# Variants of a minibinder against a sigma factor region 4 protein

A tryptophan flanked by leucines and alanines marked the helical site on the target, an RNA polymerase sigma factor 70 region 4 type 2 domain-containing protein from Streptomycetaceae.

Target sequence: MPATTPPPARTSPHRPQRTGAAFLDPDFGLRALHDLNHDRYLRYAALLLPAAEAYQAIKAAYDELAERWPRVLAARSPAACAWQTVRRRVCALAGPHPLGSVSHLSETQQDVLVLHLVLDLPKAEVAALTGTDPATVHAHLRSLGSAAGHLA

Starting binder, with 72 residues and two helices: MTEKEKKIKKLKEMIEKVKEEIEYLEEEIEYLRKEGIFEEDPALQTWKTFKLKLLKSMLKHMEEKLEKVENQ

Predicted structure:
């Protein structure tokens, strides 16, 4: 255990000679992403699309992520990059929103509603999948529940 | 150098680089945890932890590929 582990400089890596991303084959990155998130991406897509289109949307999302894999891996939140790509591809195919009653909500509010309340994912998993701050997920759910309680 | 030997060399180079990235990230995560930074910024912990899981899964797939190539 080095007692002299260097502190991160503010918000960036302190070793400018890091070159690992330049050799990363996108196929290994996509396999890793598949291991971690594919089941939940598919459950989301299948809620909004027939099976063939759900597979098509997810494949298109993976192809887009592969084209930009070094940027995705270097991003502040690779999970958010991947989620945004999946959501965009699914929504592009979905056409009329199957969630029409909530289409007035922001995209993030819609994501939290669908993933937590419809797909029954725990709040921590919603945050991890979407790359969203866990406190933000909780706040959105509290706001939605409070509005419903006031109306009831 | 044979095509098999070229594949093995390239895979070993990729594996070594990913291992270096993992070690760096583990040191960074430990530093951030010990300094209490994750307590004030839980989103950062989520993002760094996901990246670490992603890199470790990438390494696993690279090592599996290397084993298959070496044993073909």
């Amino acid at each position: 255990m080095p007692a002299t582990t260097p502190p991160p400089a503010r918000t960036s890596p302190h070793r400018p000679q890091r070159t690992g991303a330049a050799f990363l084959d996108p196929d290994f990155g996509l396999r890793a992403l598949h291991d971690l998130n594919h089941d939940r991406y598919l459950r989301y897509a299948a809620l909004l699309l027939p099976a063939a289109e759900a597979y098509q949307a997810i494949k298109a999302a993976y192809d887009e992520l592969a084209e930009r894999w070094p940027r995705v891996l270097a991003a502040r939140s690779p999970a958010a990059c991947a989620w945004q790509t999946v959501r965009r591809r699914v929504c592009a195919l979905a056409g009329p929103h199957p969630l029409g009653s909530v289409s007035h909500l922001s995209e993030t509010q819609q994501d939290v509603l669908v993933l937590h309340l419809v797909l029954d994912l725990p709040k921590a998993e919603v945050a991890a999948l979407t790359g969203t701050d866990p406190a933000t997920v909780h706040a959105h759910l509290r706001s939605l529940g409070s509005a419903a309680g006031h109306l009831a | 150098m044979t095509e098999k030997e070229k594949k093995i060399k390239k895979l070993k180079e990729m594996i070594e680089k990913v291992k270096e990235e993992i070690e760096y990230l583990e040191e960074e995560i430990e530093y951030l945890r010990k300094e209490g930074i994750f307590e004030e910024d839980p989103a950062l912990q989520t993002w760094k932890t996901f990246k670490l899981k992603l890199l470790k899964s990438m390494l696993k797939h690279m090592e599996e590929k290397l084993e298959k190539v070496e044993n073909q």

All structures and effects came from computational prediction of the interface, not from measurement. Each trial mutated the baseline, meaning the best binder up to that point.

1. Binder leucine 54, on the second helix, was mutated to phenylalanine. The leucine had nestled among target Ala32, Leu33, Leu36 and Trp69. The variant was predicted to bind far worse. It could not be placed reliably, perhaps because the ring was too bulky for this pocket.

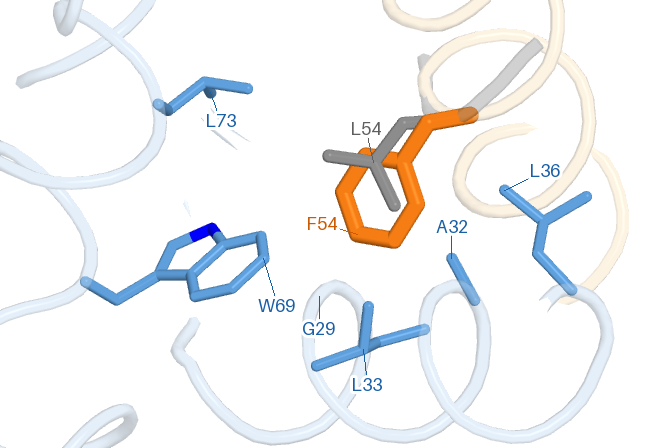
Leucine 54 (gray) to phenylalanine (orange), with target Ala32, Leu33, Leu36 and Trp69 (blue). Dashes in these pictures mark polar contacts in a single prediction; a bond that most other predictions lack is treated as absent in the text.

2. Tyrosine 31 to leucine was paired with leucine 54 to phenylalanine. The tyrosine, on the first helix, had rested against target Pro7 and Pro8. The modelled interface deteriorated sharply, leaving no dependable pose. Phe54 alone had done likewise, so the effect of Leu31 remained unknown.

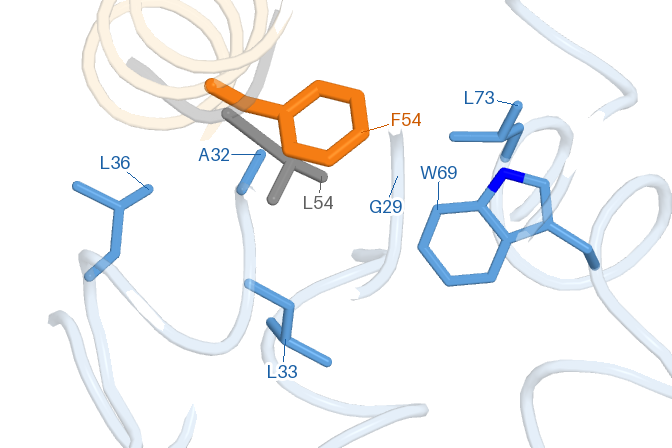
Leucine 54 to phenylalanine, with target Leu36, Trp69 and Leu73.

3. Tyrosine 24 to phenylalanine came with histidine 61 to asparagine. The tyrosine had touched target Arg15, while the histidine had met Phe28 and Arg31 and hydrogen-bonded to Asp35. The pair was predicted to impair binding, and the pose became uncertain. The shorter asparagine may have missed the histidine's partners, but neither mutation was tested alone.

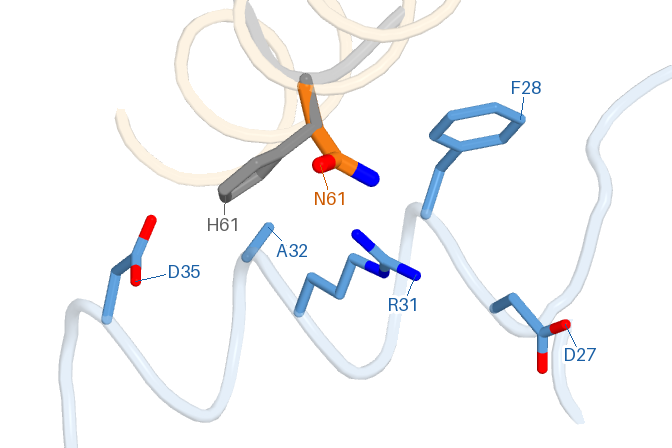
Histidine 61 to asparagine, with target Phe28, Arg31 and Asp35.

4. Leucine 54 to methionine and histidine 61 to asparagine altered the residues facing target Trp69 and Asp35, respectively. The modelled interaction got much weaker, with no trustworthy placement. The drop exceeded that of trial 3, hinting that flexible methionine replaced branched leucine poorly.

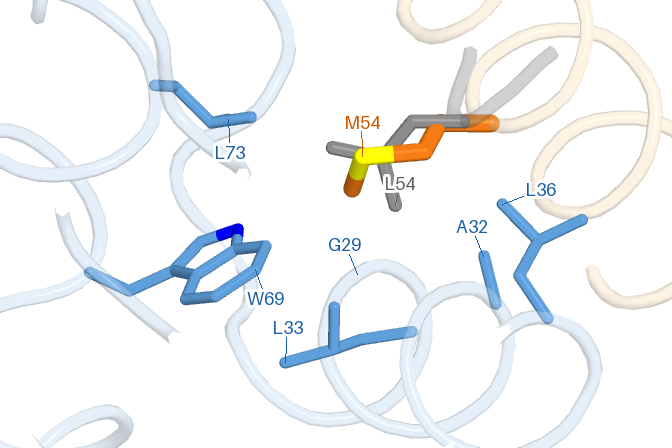
Leucine 54 to methionine, with target Leu33, Leu36 and Trp69.

5. Leucine 54 to lysine changed only the residue in the target's Trp69 pocket. This was predicted to impair binding severely. No clear pose emerged, plausibly because burying a charge among nonpolar side chains is costly.

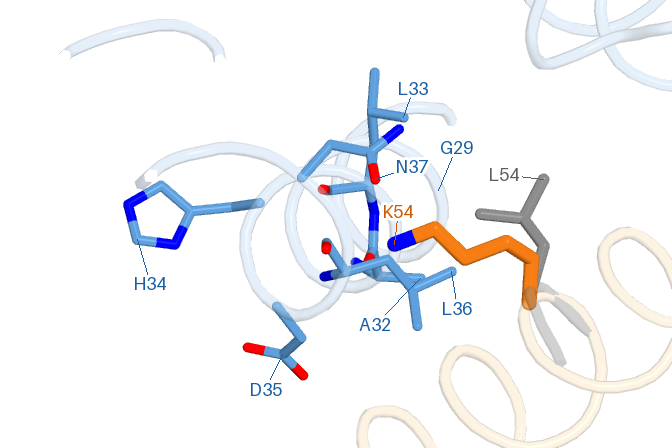
Leucine 54 to lysine, with target Ala32, Leu33 and Leu36.

6. Glutamate 27 to phenylalanine accompanied tryptophan 47 to asparagine. The glutamate had lacked a consistent partner; the tryptophan had lain against target Arg76, Ser77 and Gly131, hydrogen-bonding to Ser77 and the Gly131 backbone. The modelled interface improved greatly, and this became the baseline. Asn47 kept the contact and hydrogen bond with Ser77, while Phe27 found no lasting partner. Target Phe23 exchanged binder Lys17 for Leu55 as a neighbour. A small polar residue may have suited the loop around Ser77, though the two mutations were not separated.

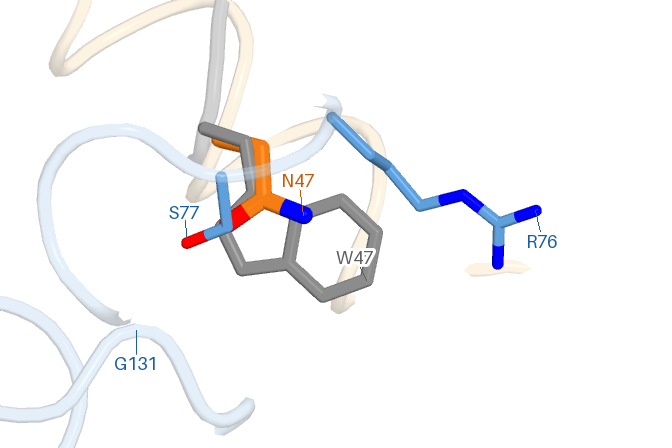
Tryptophan 47 to asparagine, with target Arg76, Ser77 and Gly131.

7. Histidine 61 to aspartate replaced the ring that had met target Phe28, Arg31 and Asp35. The variant was predicted to bind much worse, and its position was unresolved. Like asparagine, aspartate probably lacked the ring's reach, and it may also have repelled Asp35.

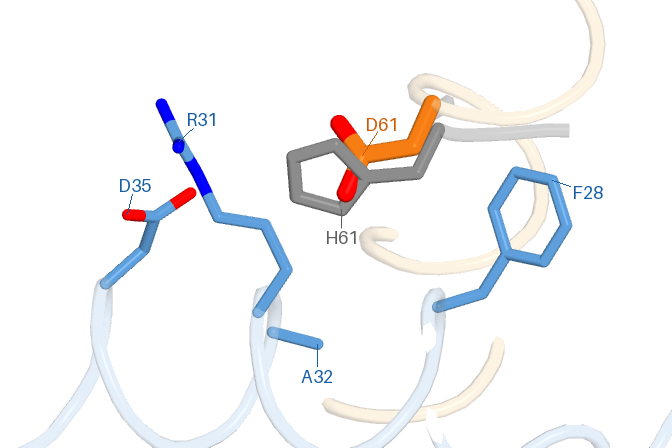
Histidine 61 to aspartate, with target Phe28, Arg31 and Asp35.

8. Methionine 14 to glutamine and methionine 62 to leucine changed residues that had both touched target Ala22 and Phe28. The modelled interaction weakened greatly. In a shifted pose, Gln14 hydrogen-bonded to the target's Phe23 backbone and touched Leu24, while Leu62 retained only Phe28. Together they probably loosened the nonpolar cover around that ring.

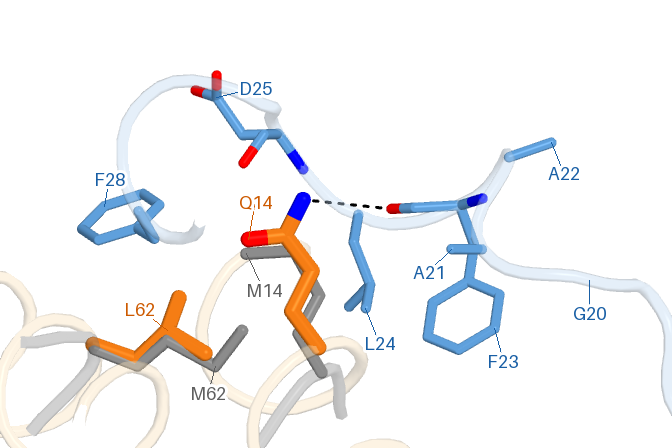
Methionine 14 to glutamine and methionine 62 to leucine, with target Ala22, Phe23, Leu24 and Phe28.

9. Lysine 10, which had only grazed target Ala21, was mutated to tryptophan. The modelled interface deteriorated badly, and no reliable pose remained. So slight a contact did not explain the result, although crowding by the large ring was possible.

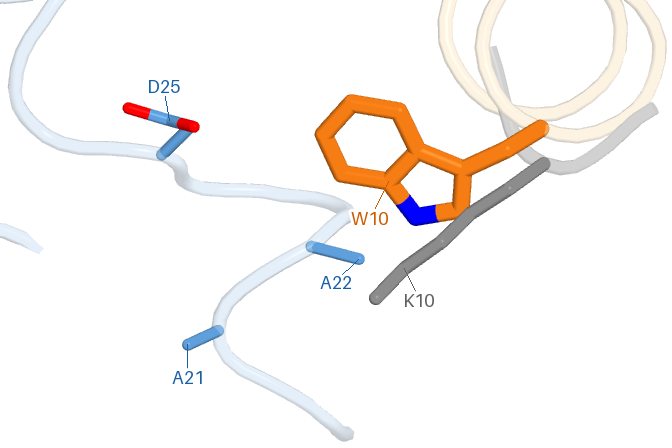
Lysine 10 to tryptophan, with target Ala21, Ala22 and Asp25.

10. Lysine 53 to alanine shortened a side chain lying against target Leu36. The variant was predicted to bind worse. Ala53 still reached Leu36, but binder Leu55 lost target Phe23. The lysine's long hydrocarbon stem may have covered Leu36 more fully.

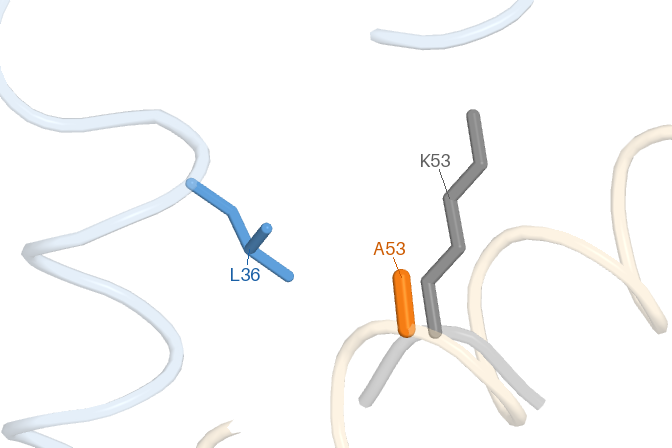
Lysine 53 to alanine, with target Leu36.

11. Valine 18, on the first helix against target Phe23, was mutated to leucine. The modelled interaction got weaker. The binder sat differently, with Leu18 making no persistent contact, which suggested that the original arrangement had little room for a larger residue.

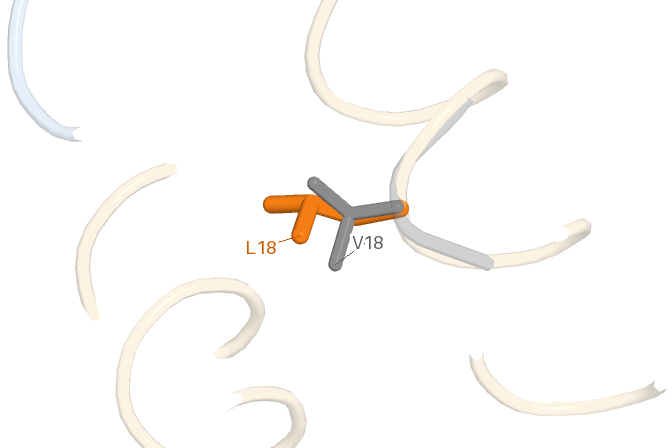
Valine 18 to leucine, with no target residue near enough to draw.

12. Leucine 54 to glutamate returned to the pocket lined by target Leu33, Leu36 and Trp69. It was predicted to impair binding heavily, and gave no credible pose. With aromatic, flexible and charged replacements all faring poorly, the pocket appeared to need both leucine's shape and its nonpolar character.

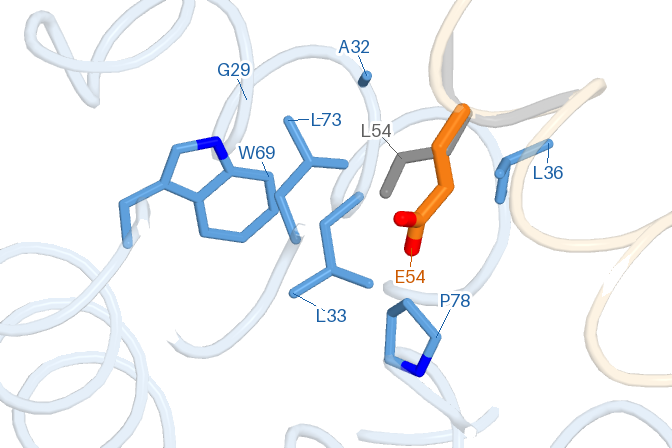
Leucine 54 to glutamate, with target Leu33, Leu36 and Trp69.

13. Lysine 65 to glutamate reversed a charge late in the second helix, beside target Phe28. The variant was predicted to bind better and became the baseline. Glu65 kept the same partner, so contacts did not explain the gain. Attraction to nearby target Arg31 was plausible, though no salt bridge appeared.

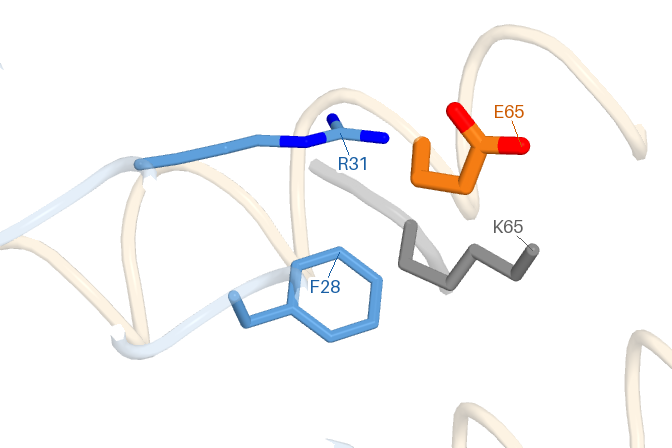
Lysine 65 to glutamate, with target Phe28 and Arg31.

14. Phenylalanine 50 to methionine removed a ring seated against target Leu36, Pro78 and Ala79. The modelled interaction became far weaker. The binder moved, placing Met50 against target Leu113, Leu117 and Leu144. The flat ring had probably helped anchor the original pose.

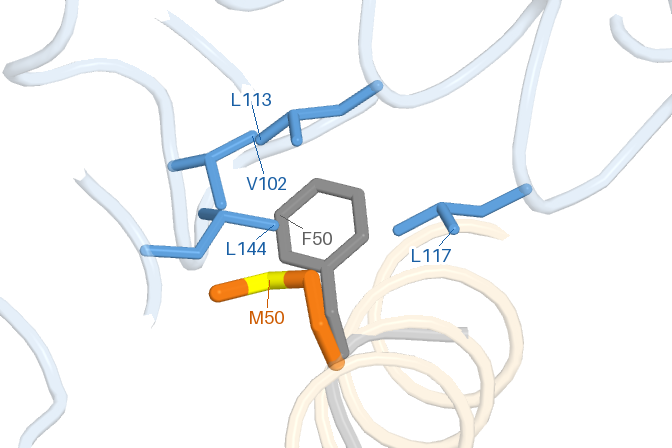
Phenylalanine 50 to methionine, with target Leu113, Leu117 and Leu144.

15. Leucine 55, which had touched target Phe23 and Leu73, was mutated to methionine. Predicted binding was essentially unchanged, and the baseline stayed. Met55 kept Phe23, but both it and binder Met58 lost Leu73, suggesting that those lost contacts mattered little.

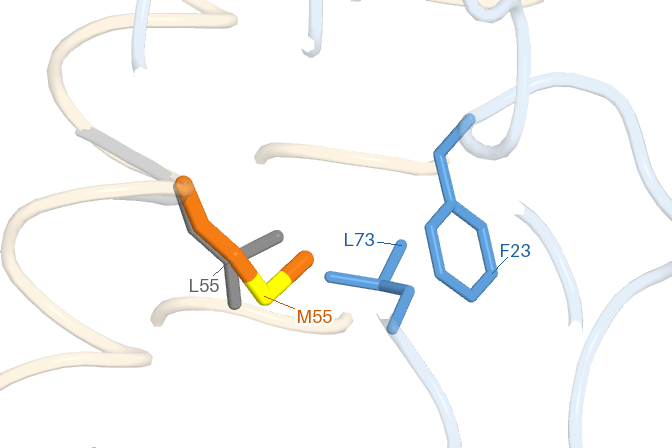
Leucine 55 to methionine, with target Phe23 and Leu73.

16. Leucine 32 to isoleucine altered a first-helix residue with no regular target partner. The modelled interface held about level, and the mutation was not kept. Ile32 also stayed out of contact, and a new salt bridge from binder Asp41 to target Arg76 brought no evident benefit.

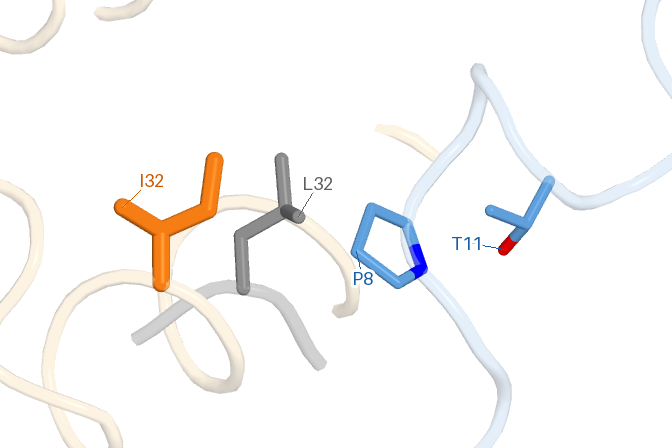
Leucine 32 to isoleucine, with target Pro8 and Thr11.

17. Lysine 51 was mutated to leucine. The lysine had leaned on target Leu73 and hydrogen-bonded to its backbone. The modelled interaction got stronger, giving a new baseline. Leu51 only brushed target Arg18, Leu73 and Pro78. Elsewhere, binder Glu21 gained packing against target Pro16 and Arg18, and binder Tyr24 hydrogen-bonded to Arg15, while contacts with target Leu73 and Asp133 were lost. The benefit may have come indirectly, through better seating of the first helix.

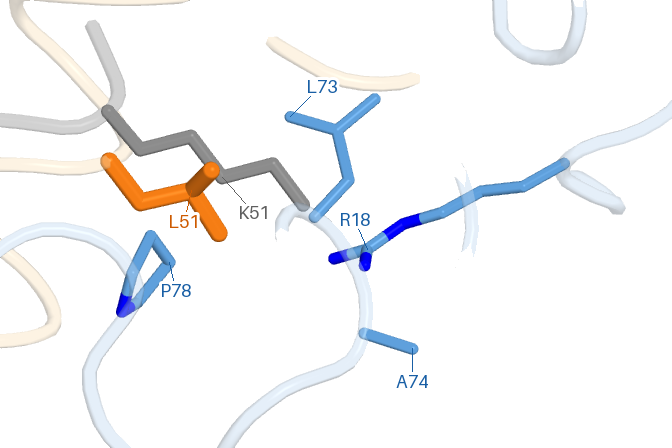
Lysine 51 to leucine, with target Arg18, Leu73 and Pro78.

18. Phenylalanine 27 to aspartate was combined with glutamate 35 to arginine. The phenylalanine by then lay against target Ser12 and Pro13, whereas the glutamate had no stable partner. The variant was predicted to bind about equally well and was not adopted. Asp27 formed a salt bridge with target Arg10, and Arg35 stayed free. That bridge may have offset the loss of the ring and of the recently gained Pro16 contact and Arg15 hydrogen bond.

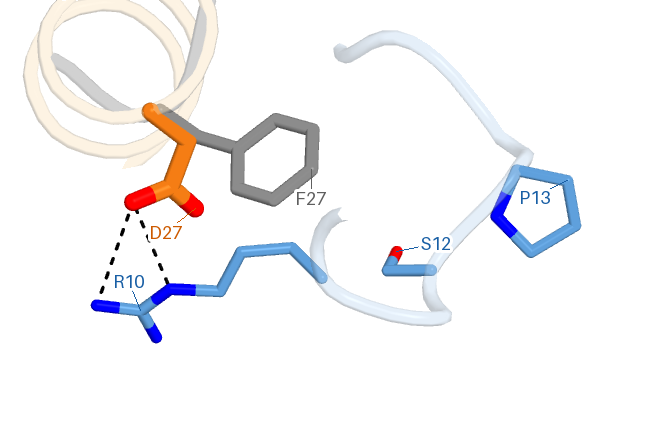
Phenylalanine 27 to aspartate, with target Arg10, Ser12 and Pro13.

The best design carried glutamate 27 to phenylalanine, tryptophan 47 to asparagine, lysine 51 to leucine and lysine 65 to glutamate. It was predicted to bind far better than the start, with a confidently modelled interface.

Final sequence: MTEKEKKIKKLKEMIEKVKEEIEYLEFEIEYLRKEGIFEEDPALQTNKTFLLKLLKSMLKHMEEELEKVENQ

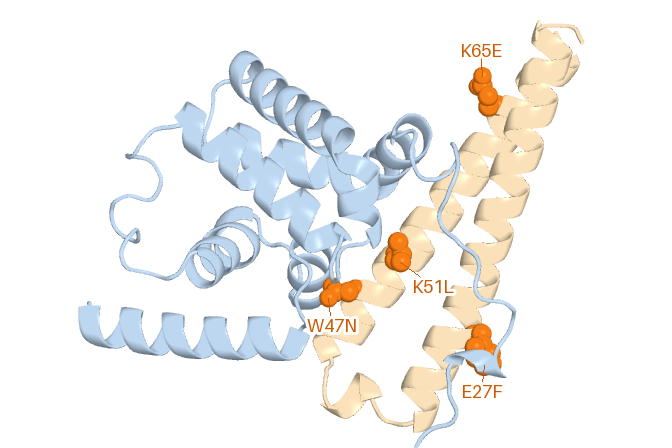
The final complex, with the target pale blue, the binder pale orange and side chains that differ from the start as orange spheres.

The predictions favored a nonpolar core on the binder's second helix: Leu54 in the target's Trp69 pocket, aromatic Phe50 against Leu36, Pro78 and Ala79, and long Lys53 over Leu36. Around target Phe28, they favored binder His61, which also hydrogen-bonded to Asp35, the Met14 and Met62 pair, and glutamate over lysine at 65. Compact Val18 suited target Phe23, leucine outperformed lysine at 51, and small polar Asn47 beside target Ser77 did well when introduced with Phe27. Binder positions 27, 32 and 55 appeared more tolerant. The predictions argued against replacing Leu54, removing the ring at 50, placing a short polar or acidic residue at 61, trimming 53, or adding bulk at 10 or 18.